Editing an antibody against a Thermoprotei DUF1610 protein

The target is a DUF1610 domain-containing protein from Thermoprotei, or possibly one domain of it, with this sequence: MVSLVGVNASGHEGWIRFYCIICHKKMLVGNEPIYYCPKCAQTRGAYFCLADYKKVKGKCPFCDTELQLYL

The site spans helices, strands and loops, and mixes aromatic, aliphatic, polar and charged side chains. The binder is an antibody Fv, which starts as: VH: EVQLVESGGGVVQPGRSLRLSCAASGFTFSESVMHWVRQAPGKGPEWVAVIGPKPWARHSADSVKGRFTISRDNSFNTLYLQMNSLGPEDTAVYYCARSTVTLRSIDDYDFDFFWGQGTLVTVSS VL: QSVLTQPPSVSGAPGQRVTISCTGSSSNLGDDSNVHWYQQLPGRAPKLLIFDNDKRPSGVPDRFSGSKSGTSASLAITGLQTEDEAYYYCQSVEDSTSDLVFGGGTKVTVL

Co-folded model of the target and the binder:
């Protein structure tokens, strides 16, 4: 496995902690729901907290793909 | 019924190594987030490490970084903790634990943090 | 030296209300933190009692409740019963490391 480059730029810390792209909340895998865009997550850091998942109505604001639960 | 059964604890001399195992059943282990948490006698718990479903996604406490390695074998439903360079400060009951988040609705979720029964590690000269 | 600070003990008579405080910092018990509480009966592993500050898992009596304000969290037990005699621990996540961090525990004694 490759070490991650630029924690804030990629929106996550070692695939165990993620930043919401909208509100910048820090989210720990297994501690709260984390959503992601399967098309935009790696290129844009498109991860979302539950609150902002609701605000975008479950769809990626960049590409309109349905957001998926990370874990 | 969810079960987590730790094994591999015992009495070891300082500087030695020990590997703990945690046998999991009653849930889809390969999709789970797993932890090791330890509790020294008479003290509160101390988190040791977490590992995601992908075995390379892991993080450990600074107090054990470089000495302890969390790992998993999803084909055998087993979580491991390799402990090297043990000292007296590592004496504790070691628990494996599963954390889960399950959505009930768009606004609501369940959380669980399920602990095994623990295995005692004593580091004594 | 627990990261989160709890009183070492509290006591109450049966039927009374007791509260347990849990104090941290803005980096581990701030506005966005999720605080969990665990009950540890003598000789047993801890068990989740309250999650996400104030939510009860299925099977936990409603006499247990949680709250959070500022950099402090509180667990309340109303209608105290003899089986509530146990250690109680709070837990959150440290922002800078993603470490789970626990309190040192509070022993509840039922008089």
């Amino acid at each position: 496995m490759v070490s991650l480059v630029g924690v804030n730029a990629s929106g996550h810390e070692g695939w165990i902690r993620f930043y919401c792209i909208i509100c910048h909340k820090k989210m720990l895998v297994g501690n709260e729901p984390i959503y992601y865009c399967p098309k935009c997550a790696q290129t844009r850091g498109a991860y979302f907290c539950l609150a902002d998942y609701k605000k975008v109505k479950g769809k990626c604001p960049f590409c309109d793909t349905e957001l998926q639960l990370y874990l | 019924e969810v079960q987590l059964v730790e094994s591999g604890g015992g009495v070891v001399q300082p500087g030695r190594s020990l590997r703990l195992s945690c046998a999991a059943s009653g849930f889809t282990f390969s999709e789970s987030v797993m932890h090791w948490v330890r509790q020294a006698p008479g003290k509160g718990p101390e988190w040791v490490a977490v590992i995601g479903p992908k075995p390379w996604a892991r993080h450990s406490a600074d107090s054990v970084k470089g000495r302890f390695t969390i790992s998993r074998d999803n084909s055998f439903n087993t979580l491991y903790l390799q402990m090297n360079s043990l000292g007296p400060e590592d004496t504790a009951v070691y628990y494996c634990a599963r954390s889960t988040v399950t959505l009930r609705s768009i606004d609501d979720y369940d959380f669980d943090f399920f602990w095994g029964q623990g295995t005692l590690v004593t580091v004594s000269s | 030296q627990s990261v989160l600070t709890q009183p070492p003990s509290v006591s109450g008579a049966p039927g009374q209300r007791v509260t347990i405080s849990c104090t941290g910092s803005s980096s581990n018990l701030g506005d966005d933190s999720n605080v969990h509480w665990y009950q540890q009966l003598p000789g047993r592993a801890p068990k989740l009692l309250i999650f996400d500050n104030d939510k009860r898992p299925s099977g936990v009596p409603d006499r247990f409740s949680g709250s959070k304000s500022g950099t402090s969290a509180s667990l309340a037990i109303t209608g105290l019963q003899t089986e509530d005699e146990a250690y109680y621990y709070c837990q959150s996540v440290e922002d800078s490391t993603s470490d789970l961090v626990f309190g040192g525990g509070t022993k509840v004694t039922v008089l």

Residues are numbered sequentially along each chain, not by an antibody scheme. All structures and binding effects described here are predicted by computation, and none is measured in a laboratory.

Each mutant is compared with its parent, the best design so far, and its edits are carried forward only if it does better. The starting design has no reliable placement on the target, and where a mutant also lacks one, contacts cannot explain the outcome.

Q: Would a mutant with heavy Trp56Phe, heavy Ile106Asp and light Asn34Asp lose grip on the target?

A: No, its predicted grip stays about the same. The edits shrink an aromatic side chain in CDR-H2 and add negative charges to CDR-H3 and CDR-L1. No clear pose emerges, and the starting design remains the parent.

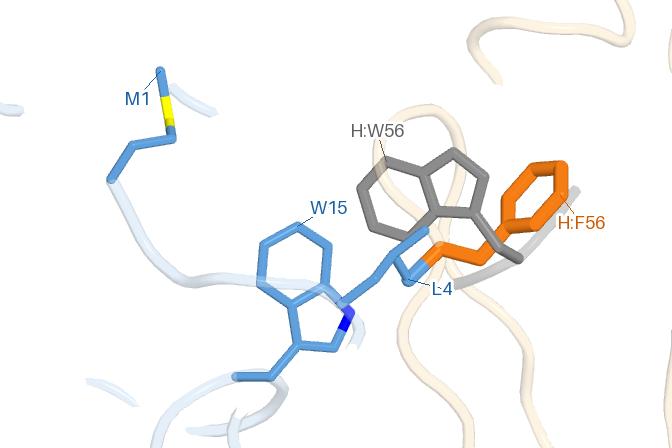
Heavy Trp56Phe is shown with target Met1, Leu4 and Trp15, with the old side chain gray, the new one orange and the target residues blue. In every panel, a dashed line is a polar contact in that particular model; the description keeps to bonds found in a majority of the models.

Q: Is the interaction likely to be reinforced by heavy Tyr109Asn, light Asp95Asn and light Ser98Lys?

A: No, it is predicted to be undermined. CDR-H3 loses an aromatic ring, while CDR-L3 becomes more positive by dropping an acid and gaining a lysine. The binder's position stays uncertain.

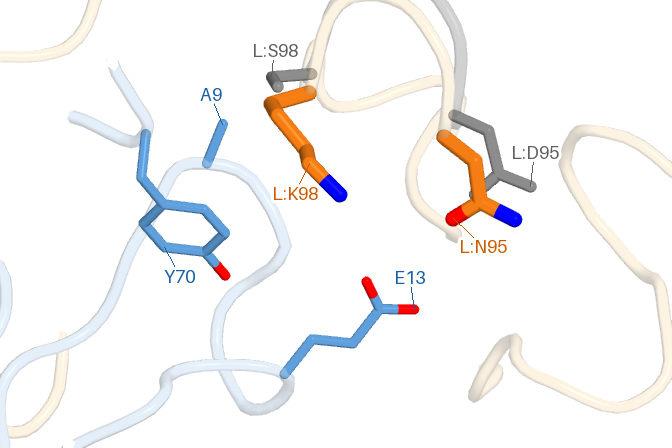
Light Ser98Lys and Asp95Asn appear with target Ala9, Glu13 and Tyr70, with the parent overlaid on the mutant's pose.

Q: Do heavy Thr100Tyr and light Asp95Tyr leave affinity intact?

A: No, predicted affinity drops. Bulky rings replace small polar side chains in CDR-H3 and CDR-L3. Tyrosine is common at antibody interfaces, but adding it here does not settle the pose.

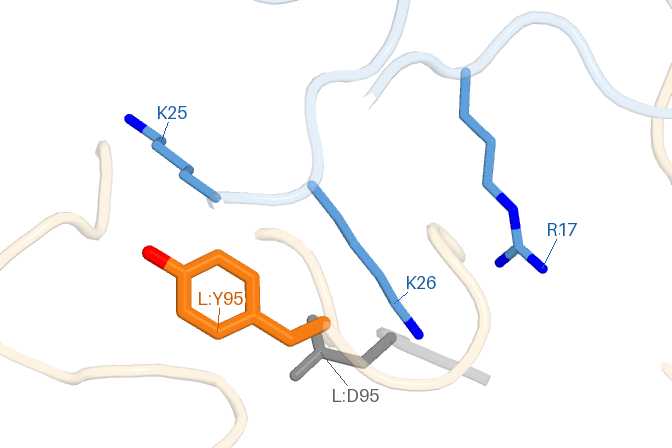
Light Asp95Tyr is shown with target Arg17, Lys25 and Lys26.

Q: What is the predicted binding consequence of heavy Phe111His with light Glu94Arg?

A: None. A more polar ring in CDR-H3 and a charge reversal in CDR-L3 leave the mutant roughly level with the parent. Both edits may be harmless, or their effects may cancel.

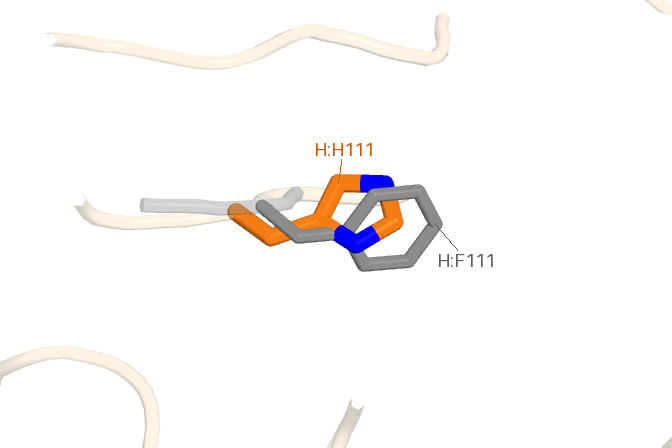
Heavy Phe111His is shown with the parent overlaid on the mutant's pose and no target residue near enough to draw.

Q: If heavy Val50Ala, heavy Ile106Tyr and light Ser98Ala were made, would the binder lose grip?

A: No, its modelled grip is about the same. CDR-H2 loses some hydrophobic bulk, CDR-L3 loses a hydroxyl and CDR-H3 gains a ring, still without a dependable fit to the target.

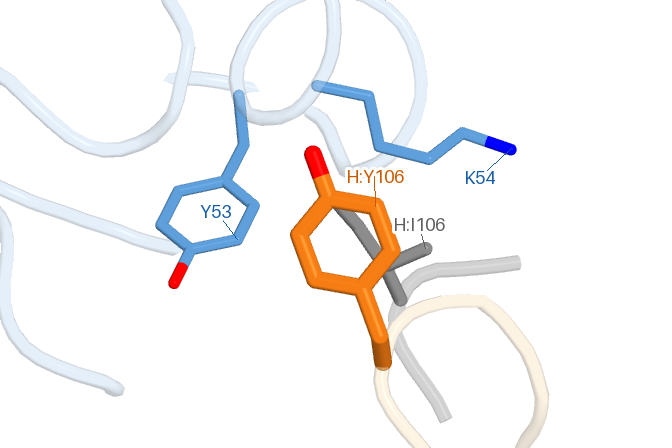
Heavy Ile106Tyr appears with target Tyr53 and Lys54.

Q: Are heavy Val101Leu, heavy Ile106Glu and light Thr97Ala likely to reinforce the interaction?

A: No, they are expected to undermine it. In CDR-H3 one hydrophobic side chain lengthens and another gives way to an acid, while a CDR-L3 threonine is trimmed. The cost cannot be assigned to any one edit.

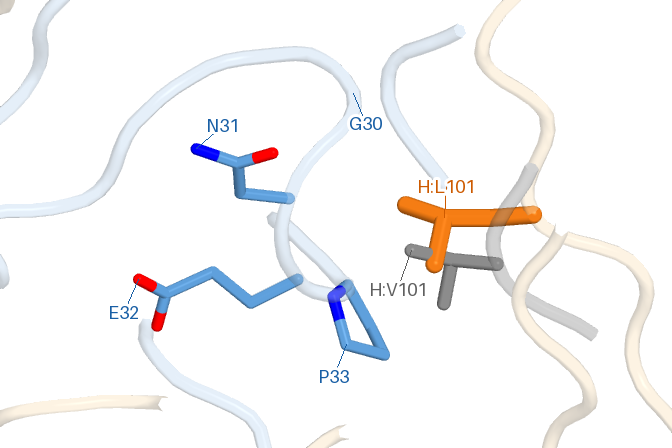
Heavy Val101Leu is drawn with target Gly30, Asn31, Glu32 and Pro33.

Q: Is affinity left intact by heavy Ile106Thr, heavy Phe111Tyr and light Thr97Lys?

A: Yes, computed affinity is essentially intact. The CDR-H3 edits add hydroxyls while keeping similar shapes, and CDR-L3 gains a positive charge. The pose remains unresolved.

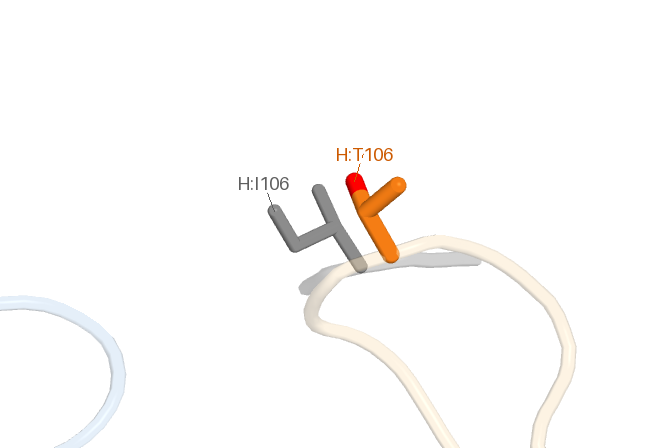
Heavy Ile106Thr appears with the parent superimposed on the mutant's pose and no target residue within drawing range.

Q: What verdict describes the predicted effect on binding of heavy Ser99His with light Ser98Tyr?

A: Decline. Serines in CDR-H3 and CDR-L3 give way to rings that need much more room. Crowding is conceivable, but there is no trustworthy pose to show it.

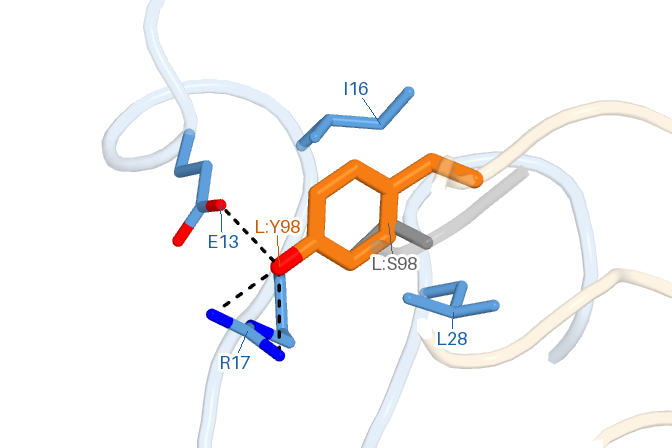
Light Ser98Tyr is shown with target Glu13, Ile16, Arg17 and Leu28.

Q: Would the binder lose grip with heavy Leu103Phe, light Asp95Glu and light Ser98Arg?

A: Yes, its grip is predicted to loosen. A CDR-H3 leucine turns aromatic, while CDR-L3 receives a longer acid and a large, positive arginine. All add bulk, though the cause of the loss is unclear.

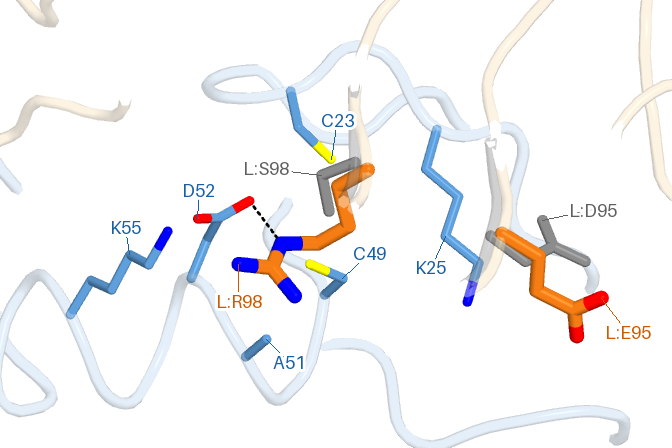
Light Ser98Arg and Asp95Glu appear with target Cys23, Lys25, Cys49, Ala51, Asp52 and Lys55, with the parent overlaid on the mutant's pose.

Q: Is the interaction likely to be reinforced by heavy Asp108Phe, heavy Tyr109Phe and light Ser98Glu?

A: No, the prediction is that it weakens. Neighboring phenylalanines make CDR-H3 more hydrophobic, and CDR-L3 gains an acid. The extra nonpolar surface finds no definite place on the target.

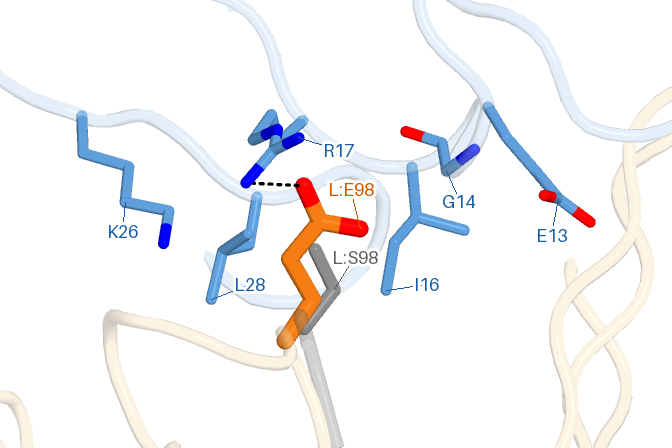
Light Ser98Glu is drawn with target Glu13, Gly14, Ile16, Arg17, Lys26 and Leu28.

Q: Do heavy Trp56Val, heavy Tyr109Val and light Asn34Arg preserve affinity?

A: No, modelled affinity drops. Valines replace broad rings in CDR-H2 and CDR-H3, offering less surface for packing, and CDR-L1 gains a positive charge. Which change matters is unknown.

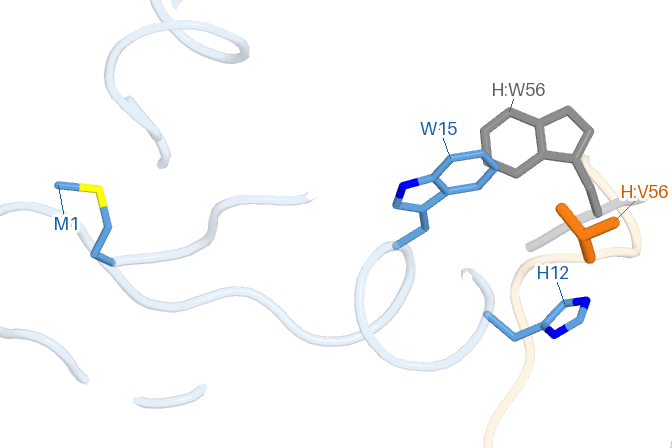
Heavy Trp56Val is shown with target Met1, His12 and Trp15.

Q: What is the computed binding consequence of heavy Leu103Arg, heavy Phe111Arg and light Lys55Glu?

A: Decline. Hydrophobic CDR-H3 residues become arginines, which are generally costly to bury, and a CDR-L2 charge is reversed. The placement is too uncertain to tell whether either arginine is buried.

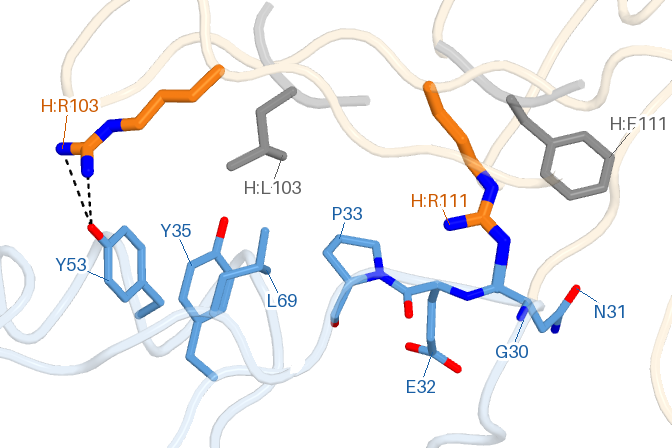
Heavy Leu103Arg and Phe111Arg appear with target Gly30, Asn31, Glu32, Pro33, Tyr35, Tyr53 and Leu69.

Q: Would a mutant carrying heavy Leu103Glu, heavy Asp108Gly and light Ser98Thr lose grip?

A: No, its expected grip hardly changes. CDR-H3 in effect moves an acid from position 108 to 103 and gains a flexible glycine, while the CDR-L3 edit keeps its hydroxyl. The parent is still the starting design.

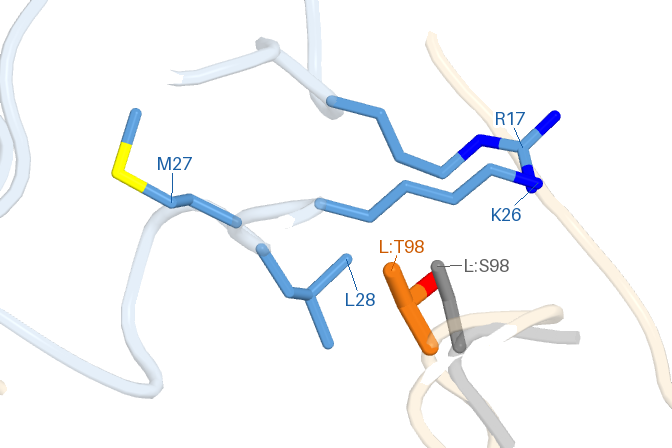
Light Ser98Thr is shown with target Arg17, Lys26, Met27 and Leu28, with the parent superimposed on the mutant's pose.

Q: Are heavy Ala57Arg and heavy Leu103Gln likely to reinforce the interaction?

A: Yes, it is predicted to be reinforced, and this mutant becomes the parent. Where there was no reliable pose, there is now a defined one. Heavy Arg57 in CDR-H2 lies against target Trp15, and heavy Gln103 in CDR-H3 rests on target Tyr35 and hydrogen-bonds to it.

Arginine can reach across a tryptophan ring as alanine cannot. Glutamine offers a neutral amide, which may suit target Tyr35 better than nonpolar leucine and phenylalanine or charged arginine and glutamate. The edits arrive together, so neither earns the credit alone.

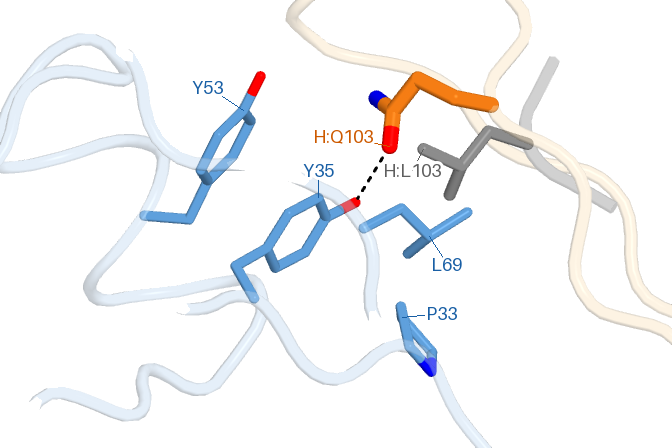
Heavy Leu103Gln is drawn with target Pro33, Tyr35, Tyr53 and Leu69.

Q: Do heavy Phe111Gly, light Asp95Ser and light Thr97Ile leave affinity intact?

A: No, predicted affinity drops sharply, and the pose becomes unreliable. In the parent, heavy Phe111 in CDR-H3 presses against target Asn31. In CDR-L3, light Asp95 only grazes target Arg17 and Lys26, and light Thr97 just brushes the same arginine.

Glycine removes the ring and loosens the backbone, a plausible source of the damage. Losing an acid near basic target residues, or placing isoleucine there, may also contribute.

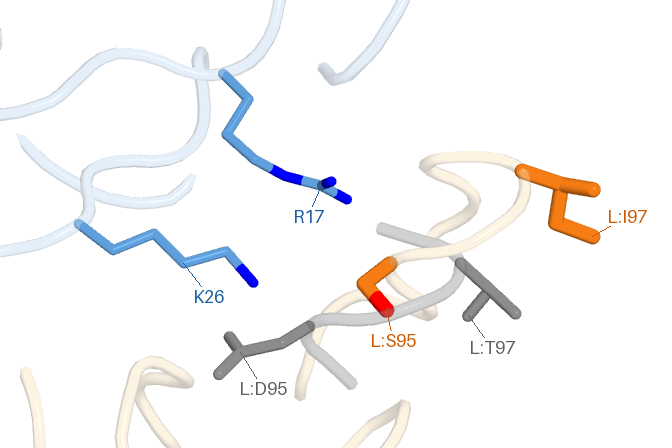
Light Asp95Ser and Thr97Ile appear with target Arg17 and Lys26.

Q: What verdict sums up the predicted binding effect of light His36Asn, light Thr97Ser and light Ser98Ala?

A: Decline. In the parent, light His36 in CDR-L1 hydrogen-bonds to the backbone and side chain of target Asn31. Light Ser98 hydrogen-bonds to target Arg17, which light Thr97 scarcely reaches. Asparagine is shorter than histidine and alanine has no hydroxyl, so these bonds may be lost, although the mutant has no firm pose to confirm it. The parent stays.

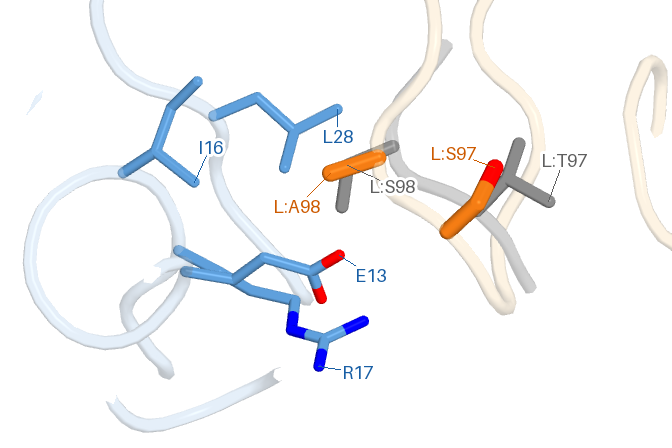
Light Ser98Ala and Thr97Ser are shown with target Glu13, Ile16, Arg17 and Leu28.

Q: If heavy Val50Ile, heavy Ser99Asn and heavy Ile106Phe were made, would the binder lose grip?

A: No, its grip is predicted to tighten, and this mutant becomes the parent. Heavy Ile106 only skims target Tyr53, whereas Phe106 nestles against target Tyr53, Lys54, Lys57 and Gly58. Heavy Val50 lightly touches target Trp15 and Ile16, while the longer Ile50 packs against the tryptophan. Heavy Asn99, like the serine, sits against target Gly30 and hydrogen-bonds to its backbone.

Elsewhere, heavy Gln103 gains a hydrogen bond to target Tyr53, heavy Val101 shifts from target Leu69 to Gly30, and light His36 loses its bond to the backbone of target Asn31.

A phenyl ring plausibly suits a patch made of tyrosine and the hydrocarbon stems of lysines, but its contribution is not isolated. The earlier mutant with heavy Tyr106 shows no gain, perhaps because a ring helps only once the binder has a settled pose.

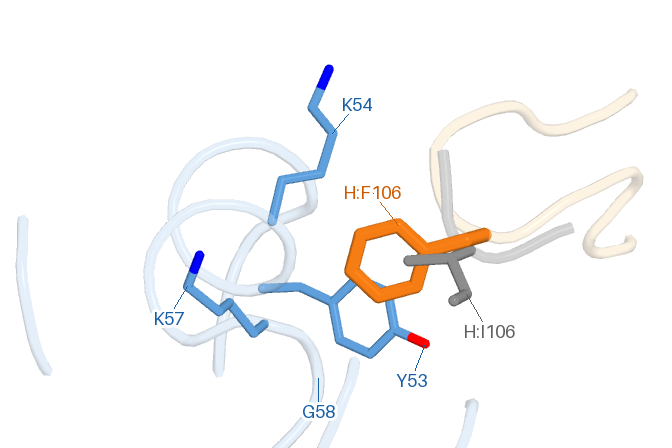
Heavy Ile106Phe is drawn with target Tyr53, Lys54, Lys57 and Gly58.

Q: Is the interaction likely to be reinforced by heavy Asn99Ser, light Ser96Asp and light Asp99Glu?

A: Yes, it is predicted to be reinforced, and the edits are kept. Their own contacts do not explain why. The restored heavy Ser99 holds target Gly30 as before. In CDR-L3, light 96 still only grazes target Arg17, and light 99 has no lasting target contact with either side chain.

Elsewhere, light Asn34 gains a hydrogen bond to target Lys25 and packs against target Glu32. Heavy Val101 returns from target Gly30 to Leu69, and heavy Gln103 loses its bond to target Tyr53. The added negative charge may complement the target's basic strand residues, but that is an inference.

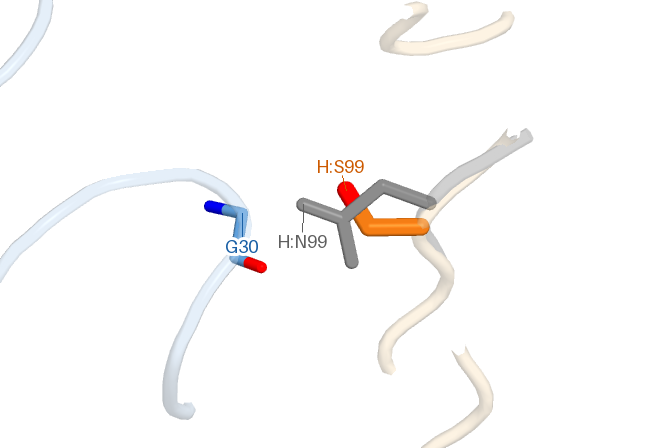
Heavy Asn99Ser is shown with target Gly30.

This last mutant is the best design overall, with far better predicted binding than the start and an interface modelled with moderate confidence. It carries heavy Val50Ile, Ala57Arg, Leu103Gln and Ile106Phe, plus light Ser96Asp and Asp99Glu.

Its sequence is: VH: EVQLVESGGGVVQPGRSLRLSCAASGFTFSESVMHWVRQAPGKGPEWVAIIGPKPWRRHSADSVKGRFTISRDNSFNTLYLQMNSLGPEDTAVYYCARSTVTQRSFDDYDFDFFWGQGTLVTVSS VL: QSVLTQPPSVSGAPGQRVTISCTGSSSNLGDDSNVHWYQQLPGRAPKLLIFDNDKRPSGVPDRFSGSKSGTSASLAITGLQTEDEAYYYCQSVEDDTSELVFGGGTKVTVL

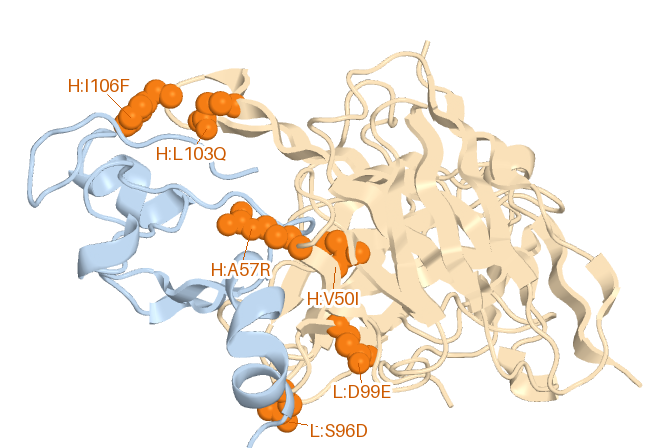
The whole final complex is shown with the target pale blue, the binder pale orange and the side chains that differ from the start as orange spheres.

Against this target, the predictions favor heavy-chain residues that reach its aromatic side chains. That means isoleucine at heavy 50 and a long arginine at heavy 57 against target Trp15, a neutral amide at heavy 103 for target Tyr35, and a phenyl ring at heavy 106 beside target Tyr53 and its neighboring lysines. Around the target loop from Gly30 to Pro33, they favor a small hydrogen-bonding residue at heavy 99, valine at heavy 101, rings at heavy 109 and 111, and light His36 and Gln91 as polar partners for target Asn31.

Facing the target's basic strands, they favor polar and acidic light-chain residues. In the final model, light Asn34 hydrogen-bonds to target Lys25, light Asp95 forms a salt bridge with target Lys26, and light Ser98 hydrogen-bonds to target Arg17.

The predictions argue against removing the rings at heavy 109 and 111, shortening light His36, replacing light Asp95, or putting a bulky or charged residue at light 98. Every mutant combines several edits, so these preferences are firmer as a set than at any single position.